# Antibody substitutions at the surface of a probable molybdenum cofactor guanylyltransferase

The target was a probable molybdenum cofactor guanylyltransferase from Opitutae, possibly a single domain of the protein. Its site combined the N-terminal loop, two helical stretches and the edge of a strand.

Target sequence: MPPTLPKGLLLVGGRSKRMGFDKATLEYEGKNQFQRAYELLKPFCQTTYLSVRKGQTLPETGLKAPILEDDYDEIGPLGGMLTAMSADPRSPWLVVACDLPFLTKTSLENLWQKRDADAIATAYKSSYDGLPEPLCAIYEPRALGKIKSLLVEENQRCPRKILMQTKPKLLEPLEPHALDNVNTLEEYKQAAAELSKASNS

Starting antibody Fv: VH: QVQLVESGGGLVKPGGSLRLSCAASGFTFSDYFMTWIRQAPGQGLEWVSYINNKSTDIYYADSVKGRFTISRDNAKNSLFLQMNSLRVEDTAVYYCARLSLSAAMTVWGQGTTVTVSS VL: DIQMTQSPSSLSASVGDRVTITCRASQSVEERLNWYQQKPGKAPKLLIYAADLLQSGVPSRFSGSGSGTDFTLTISSLQPEDFATYYCQQSLQYASTTFGQGTRLEIK

Modelled complex:
Amino acid sequence: MPPTLPKGLLLVGGRSKRMGFDKATLEYEGKNQFQRAYELLKPFCQTTYLSVRKGQTLPETGLKAPILEDDYDEIGPLGGMLTAMSADPRSPWLVVACDLPFLTKTSLENLWQKRDADAIATAYKSSYDGLPEPLCAIYEPRALGKIKSLLVEENQRCPRKILMQTKPKLLEPLEPHALDNVNTLEEYKQAAAELSKASNS
Amino acid sequence: QVQLVESGGGLVKPGGSLRLSCAASGFTFSDYFMTWIRQAPGQGLEWVSYINNKSTDIYYADSVKGRFTISRDNAKNSLFLQMNSLRVEDTAVYYCARLSLSAAMTVWGQGTTVTVSS
Amino acid sequence: DIQMTQSPSSLSASVGDRVTITCRASQSVEERLNWYQQKPGKAPKLLIYAADLLQSGVPSRFSGSGSGTDFTLTISSLQPEDFATYYCQQSLQYASTTFGQGTRLEIK
């Protein structure tokens, strides 16, 4: 078969208990983070979907992204992943968490360029502990059955542990902070300030 | 500057052969997939061939299969199209183009003209 | 084999007009549709990629829309430099891509 680009899945259903609101709605440089992340993924994907939790309302932005509502109860990001991969089990999926405000075009280009279609997934190593970063990764079609098996047989709900058990292709990060996530208000203030400086250069 | 430059076009009789070259500069050639596109006089664009960065995936339009061979030499930043058994309908301007990682043709050469005539 | 059909084949318009060109794919190409502009004697120039993303350096009067099989290129207020031929191209199967037949936009 001719080669094709992955389908994109942007996980926007994450809620910060520490901040008390949806991380996807945080603004950087005047845009909601889910809008920023969608615009980053769209060039590299066949179609990019927003994965939302049941009942989630996103701010109106004019964004014309299709939505996939998570079919699962309380299994975290894995629910959105399984919902998407089950809807199209033949496509590879680029899965990206919304809370990565420093993610760049360069990091996504490298991920695609070094994709290993014979592996379960292609992912970066964390610059902090060397473990797989599961929510900025390309998951191959064969990953679906393996993820379902681990969920049913071992009650494994953690995407990082799934990657650790399944021999993914692991890449060295090009930009050590590109996959830094934002979980607290203090981290948000620091990230917003840092991105404001970068946009001026 | 990012640049692609085609060469090797000319006048040839039906049944003849030509070899087109495309010299790349200003970017890491070995990172990019490459294509040949042609345009007959007064006509639209027609895709001819594709090669990935490692020469492990190669595709041809049905109209040229078995007659044309795409190749690349990454050490010399060069793309090639060997055209055998040429026909009058192969008359066209031939462009090489760089396929972006977003699957768009963002860089094109100026084109080289191939004329197949008795 | 994904066939791309453009409409109209040619179009006459005046400076300041809003112009719409359409492209239909024989099967879904998702959002993988590009638009190119070509002036006589020159290589094509990318305008729009991924159905609606504007290439760097392209004026904002150009816009794209659509997904699946039906796509549109719009020029909101035609300028003198916009008289050219426009091509759509599917990039879902980027190793065996196909172009539409072209739409020639002429000054009225």
């Amino acid at each position: 078969m001719p080669p094709t680009l992955p389908k994109g899945l942007l996980l926007v259903g994450g809620r910060s208990k520490r901040m008390g609101f949806d991380k996807a709605t945080l603004e950087y440089e005047g845009k909601n983070q889910f809008q920023r992340a969608y615009e980053l993924l769209k060039p590299f994907c066949q179609t990019t979907y927003l994965s939302v939790r049941k009942g989630q309302t996103l701010p109106e932005t004019g964004l014309k992204a299709p939505i996939l509502e998570d079919d699962y109860d309380e299994i975290g990001p894995l629910g959105g992943m399984l919902t998407a991969m089950s809807a199209d089990p033949r496509s590879p999926w680029l899965v990206v968490a919304c809370d990565l405000p420093f993610l760049t075009k360069t990091s996504l280009e490298n991920l695609w360029q070094k994709r290993d279609a014979d592996a379960i997934a292609t992912a970066y190593k964390s610059s902090y502990d060397g473990l797989p970063e599961p929510l900025c990764a390309i998951y191959e079609p064969r990953a679906l059955g393996k993820i379902k098996s681990l969920l049913v047989e071992e009650n494994q709900r953690c995407p990082r542990k799934i990657l650790m058990q399944t021999k993914p292709k692991l890449l060295e990060p090009l930009e050590p902070h590109a996959l830094d996530n934002v979980n607290t208000l203090e981290e948000y203030k620091q990230a917003a300030a840092e991105l404001s400086k970068a946009s001026n250069s | 500057q990012v640049q692609l430059v085609e060469s090797g076009g000319g006048l040839v009789k039906p049944g003849g052969s030509l070899r087109l070259s495309c010299a790349a500069s200003g970017f890491t050639f070995s990172d990019y997939f490459m294509t040949w596109i042609r345009q007959a006089p007064g006509q639209g664009l027609e895709w001819v061939s594709y090669i990935n960065n490692k020469s492990t995936d190669i595709y041809y339009a049905d109209s040229v299969k078995g007659r044309f061979t795409i190749s690349r030499d990454n050490a010399k930043n060069s793309l090639f199209l060997q055209m055998n058994s040429l026909r009058v309908e192969d008359t066209a301007v031939y462009y090489c183009a760089r396929l972006s990682l977003s699957a768009a043709m963002t860089v094109w050469g100026q084109g080289t003209t191939v004329t197949v005539s008795s | 084999d994904i066939q791309m059909t453009q409409s109209p084949s040619s179009l006459s318009a005046s400076v300041g007009d809003r112009v719409t060109i359409t492209c239909r794919a024989s099967q879904s190409v998702e959002e993988r549709l590009n638009w190119y502009q070509q002036k006589p004697g020159k290589a094509p120039k990318l305008l729009i990629y991924a159905a609606d993303l504007l290439q760097s350096g392209v004026p904002s009067r150009f816009s794209g829309s659509g997904s699946g099989t039906d796509f549109t290129l719009t020029i909101s207020s035609l300028q003198p430099e916009d008289f050219a031929t426009y091509y759509c191209q599917q990039s879902l199967q980027y190793a065996s891509t196909t172009f539409g037949q072209g739409t020639r936009l002429e000054i009225k």

Residues are numbered sequentially along each chain, and binder residues carry the prefix VH or VL. Nothing was tested at the bench: all structures and effects on binding are model predictions. Each candidate was built on, and compared with, the best design so far, termed the reference.

## CDR-H2 and the target's N terminus

The first candidate carried VH D57E, at a CDR-H2 aspartate with no steady target contact. It ranked far better than the starting design and became the reference. VH Glu57 only grazed target Pro3, and a backbone hydrogen bond between VL Glu31 and target Gln46 disappeared. The longer side chain may have suited this edge, but the contacts did not explain so large a gain.

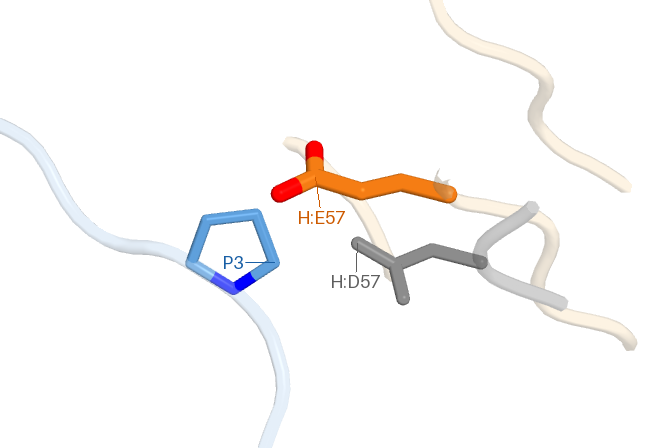
VH D57E beside target Pro3, with the old side chain in gray, the new one in orange and target residues in blue. The close-ups each come from a single predicted structure, whose polar contacts are dashed; the text follows the consensus of the predictions, so the two can differ.

VH Y59V replaced a tyrosine that lay against target Met1, Pro2 and Pro3 and hydrogen-bonded to the Met1 backbone. This candidate ranked far worse and was discarded. No reliable binding arrangement emerged. Aromatic rings stack well against proline, and valine probably lacked the reach and flat surface to hold this segment.

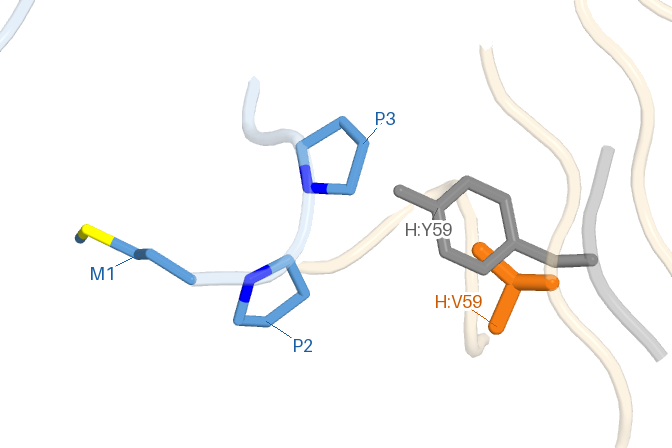
VH Y59V with target Met1, Pro2 and Pro3.

## The helical patch and its margins

In CDR-H3, VH L101I altered a leucine that lightly brushed target Pro43, Phe44, Lys105 and Glu109. The substitution was expected to reduce affinity and was not kept. Isoleucine nevertheless packed against the first three residues and made a backbone hydrogen bond to Glu109. Branching next to the backbone may have constrained the loop enough to outweigh the closer packing.

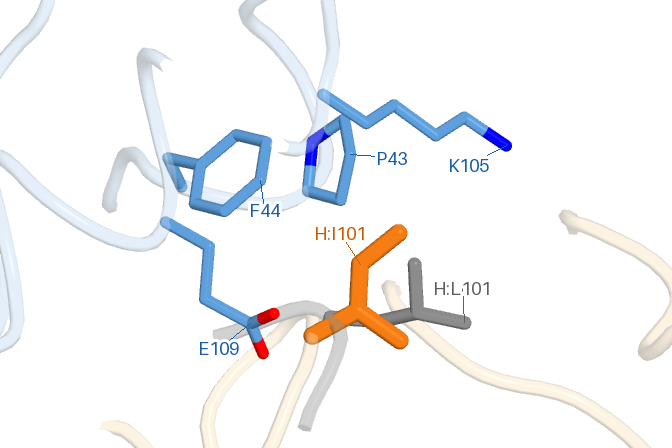
VH L101I with target Pro43, Phe44, Lys105 and Glu109.

The framework substitution VL Y49Q removed a ring that rested on target Pro43 and a hydroxyl that hydrogen-bonded to Lys105. A large loss of affinity was predicted, so tyrosine stayed. The complex could not be modelled with confidence. Glutamine can form hydrogen bonds, but presumably could not replace the aromatic surface over the proline.

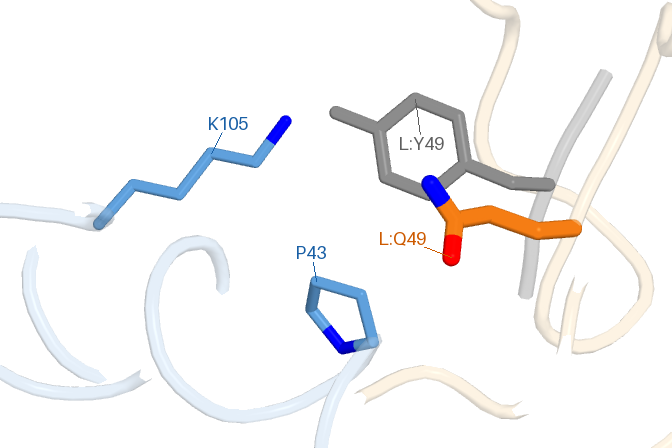
VL Y49Q with target Pro43 and Lys105.

VH E57T revisited the glutamate that grazed target Pro3. The candidate ranked far worse, and glutamate was retained. With threonine, the antibody's placement was uncertain. Since both aspartate and threonine had fared much worse than glutamate, side-chain length may have mattered, although so faint a contact offered no clear mechanism.

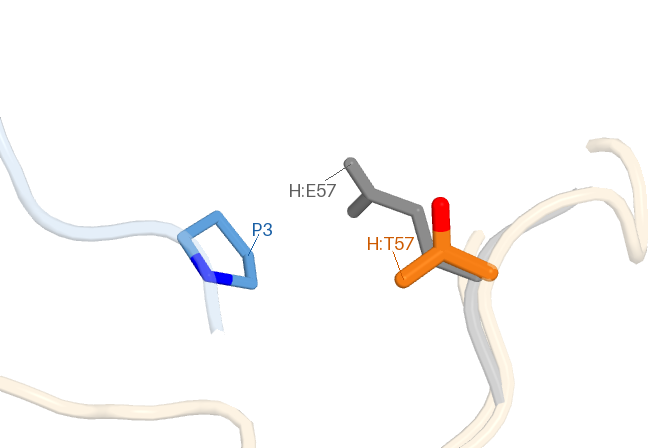
VH E57T near target Pro3, with the variant laid onto the earlier design's pose.

In CDR-H1, VH D31F replaced an aspartate that formed a salt bridge with target Lys114 and a backbone hydrogen bond to Gln113. Expected affinity fell sharply, and the substitution was dropped. No dependable pose was obtained. A bulky hydrophobic ring was probably a poor match for this polar end of the helix.

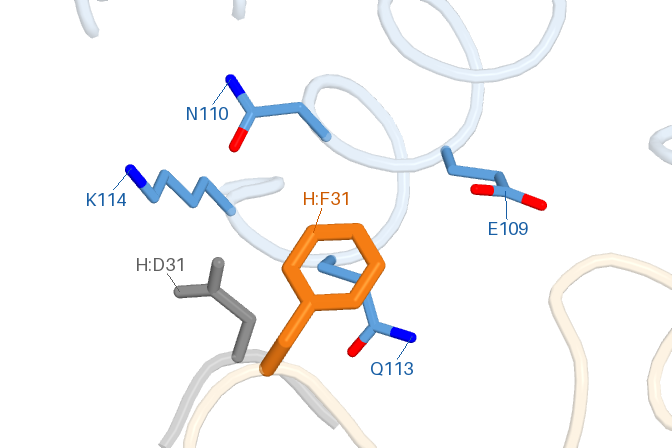
VH D31F with target Glu109, Asn110, Gln113 and Lys114.

## The VH loops along the Glu109 helix

VH M105D introduced a charge at a CDR-H3 methionine that had no consistent contact with the target. It was expected to enhance affinity, and this candidate became the reference. VH Asp105 just reached target Lys105, while VH Leu101 gained packing against Leu5, Phe44 and Glu109. VL Tyr49 lost its hydrogen bond to Lys105, and VH Phe33 its packing on Trp112. Attraction to the lysine, a resettled loop, or both may have supplied the benefit.

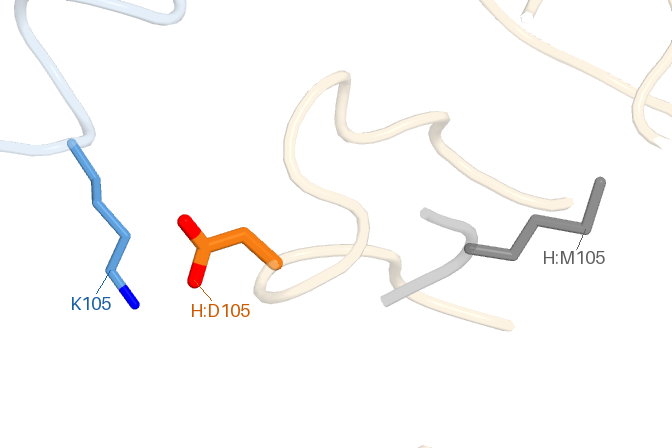
VH M105D near target Lys105, with the old binder laid onto the new pose.

The next candidate, VH L99N, changed a leucine in marginal contact with target Glu109. Its rank was essentially unchanged, and the reference stood. Asparagine made no steady target contact. Among other shifts, VH Asp105 gained a salt bridge to Lys105 while VH Asp31 lost its own to Lys114. The leucine apparently contributed little directly.

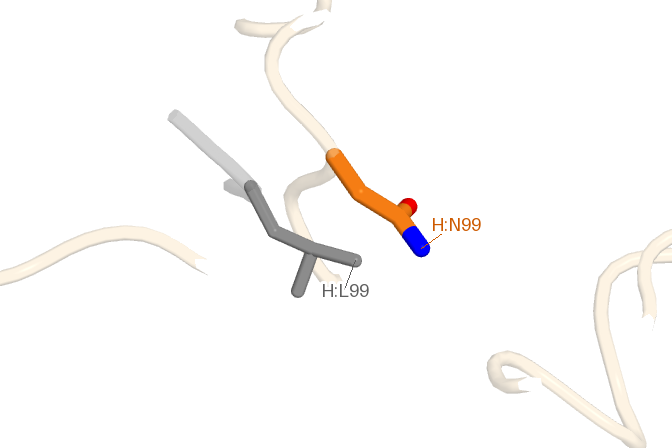
VH L99N, with no target residue close enough to be drawn.

VH Y32R exchanged a CDR-H1 tyrosine that packed against target Gln113. Little change in affinity was predicted, and the substitution was not adopted. Arginine formed a salt bridge with Glu109 and a hydrogen bond to Gln113, and VL Tyr49 regained its bond to Lys105. These polar interactions may only have repaid the lost ring packing and the cost of stripping water from charged groups.

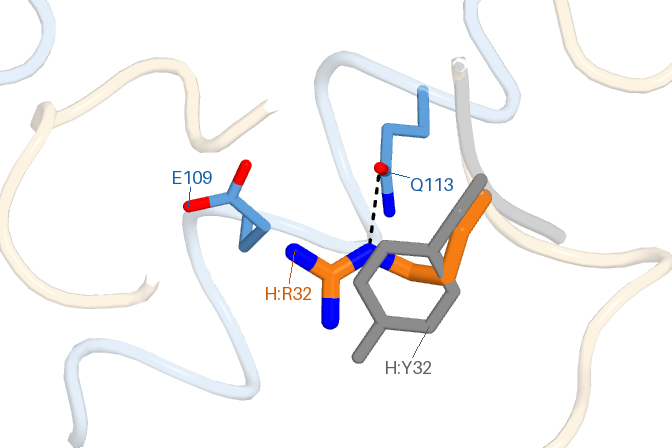
VH Y32R with target Glu109 and Gln113.

VH S100V removed a CDR-H3 hydroxyl that hydrogen-bonded to target Glu109. The candidate ranked far worse and was set aside. Valine merely packed against the glutamate, and the losses elsewhere included the hydrogen bond from VH Asn53 to the Gln113 backbone and the salt bridge from VL Glu31 to Lys42. A branched, nonpolar group probably crowded the carboxylate while offering it no donor.

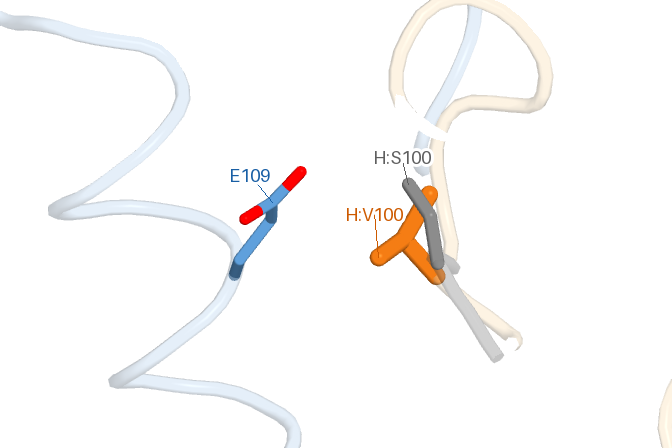
VH S100V with target Glu109.

VH S100R placed a positive charge at the same serine, the hydrogen-bond partner of target Glu109. This too was expected to reduce affinity greatly, and serine remained. Arginine packed against Glu109 and formed a salt bridge with it, but VH Asn53 again lost its bond to Gln113, and VH Asp31 lost its pairing with Lys114. Together, the substitutions suggested a need for a small polar residue, with added bulk disturbing neighboring contacts even when the charge was complementary.

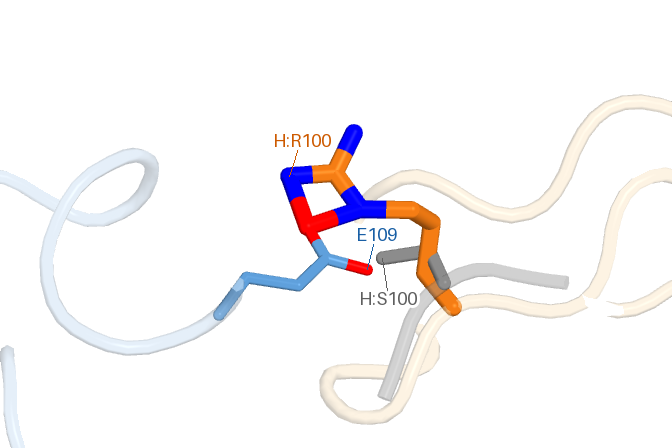
VH S100R with target Glu109.

VH D31Q neutralized the aspartate paired with target Lys114. The candidate ranked about level with the reference and was not carried forward. Glutamine gave up the salt bridge and made a backbone hydrogen bond to Gln113, while VH Asp105 paired with Lys105 amid other gains and losses. Set beside the phenylalanine result, this suggested that polarity mattered more here than negative charge.

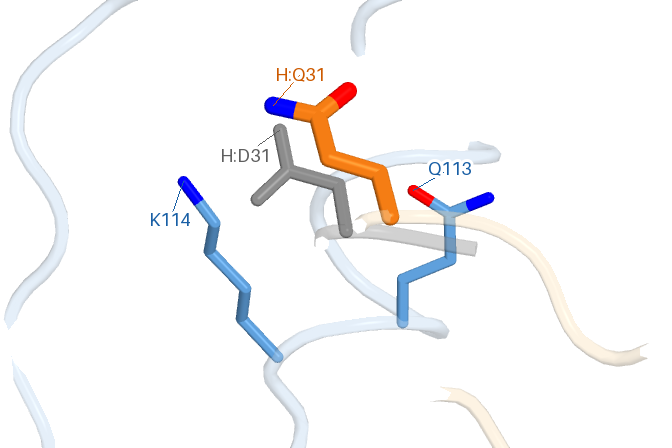
VH D31Q with target Gln113 and Lys114.

## The CDR3 loops around Leu5

In CDR-L3, VL S91D changed a serine that scarcely reached target Leu5. Predicted affinity held steady, leaving the reference in place. Aspartate touched Leu5 just as lightly, and contacts elsewhere were both gained and lost. The leucine offered no partner for a carboxylate, and was perhaps too distant to penalize one.

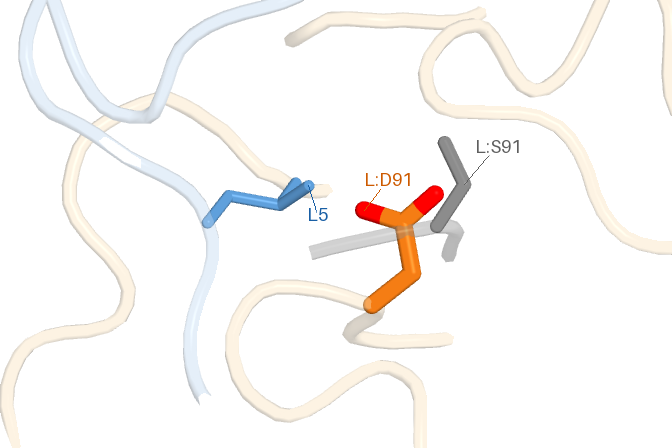
VL S91D with target Leu5.

VH L101G removed a side chain that now packed against target Leu5, Phe44, Glu109 and Trp112, at a residue whose backbone hydrogen-bonded to Glu109. The candidate ranked better and became the reference. Glycine preserved the backbone bond. VH Phe33 regained its packing on Trp112, VH Asp105 formed a salt bridge with Lys105, and VL Glu31 recovered its backbone bond to Gln46, although some packing was lost elsewhere. With isoleucine worse than leucine in an earlier background, loop freedom and room for neighbors appeared to matter more than hydrophobic bulk.

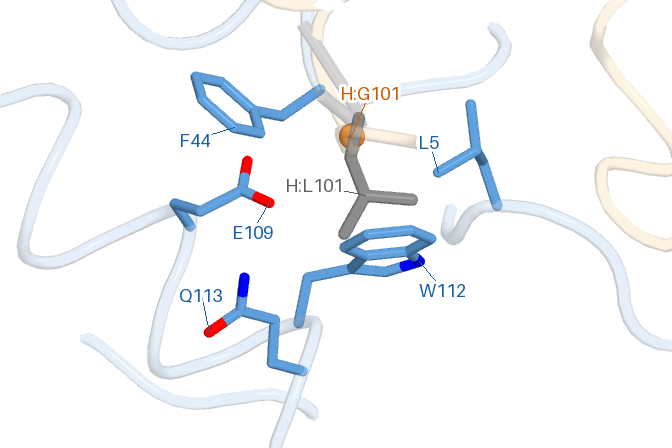
VH L101G with target Leu5, Phe44, Glu109, Trp112 and Gln113.

## The assembled interface

The best design combined VH D57E, M105D and L101G. It ranked far better than the starting antibody, and its interface was predicted with confidence.

Final Fv: VH: QVQLVESGGGLVKPGGSLRLSCAASGFTFSDYFMTWIRQAPGQGLEWVSYINNKSTEIYYADSVKGRFTISRDNAKNSLFLQMNSLRVEDTAVYYCARLSGSAADTVWGQGTTVTVSS VL: DIQMTQSPSSLSASVGDRVTITCRASQSVEERLNWYQQKPGKAPKLLIYAADLLQSGVPSRFSGSGSGTDFTLTISSLQPEDFATYYCQQSLQYASTTFGQGTRLEIK

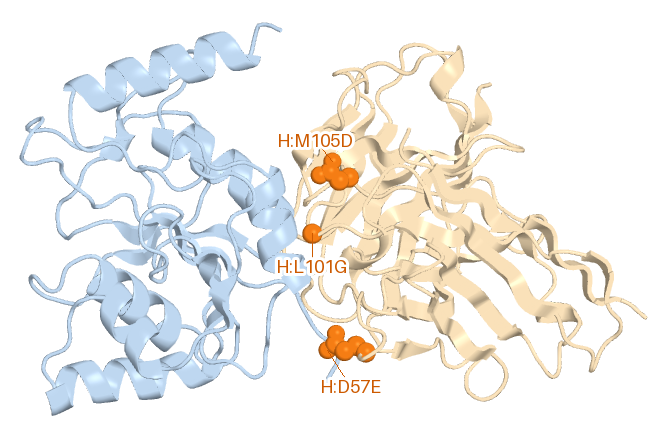
The whole final complex, with the target in pale blue, the binder in pale orange and the side chains that differ from the start as orange spheres.

VL supplied much of the modelled interface through residues that were never varied, so their individual importance remained untested. VL Glu31 and VL Asp52 paired with target Lys42, VL Arg32 packed against Leu5, Cys45 and Gln46, and VL Tyr94 covered Pro3 to Leu5 and Trp112.

The predictions favored aromatic rings over the target's prolines, with VH Tyr59 on Pro2 and Pro3 and VL Tyr49 on Pro43. Along the Glu109 helix, they favored a small hydrogen-bond donor at VH 100, glycine at VH 101, aspartate at VH 105 opposite target Lys105, and a polar residue at VH 31. Glutamate was preferred at VH 57, for reasons that stayed unclear. They disfavored replacing either proline-facing tyrosine with the nonaromatic residues tried, threonine at VH 57, a hydrophobic ring at VH 31, and added bulk or branching at VH 100 and 101. Extra packing or a new salt bridge did not by itself improve predicted affinity.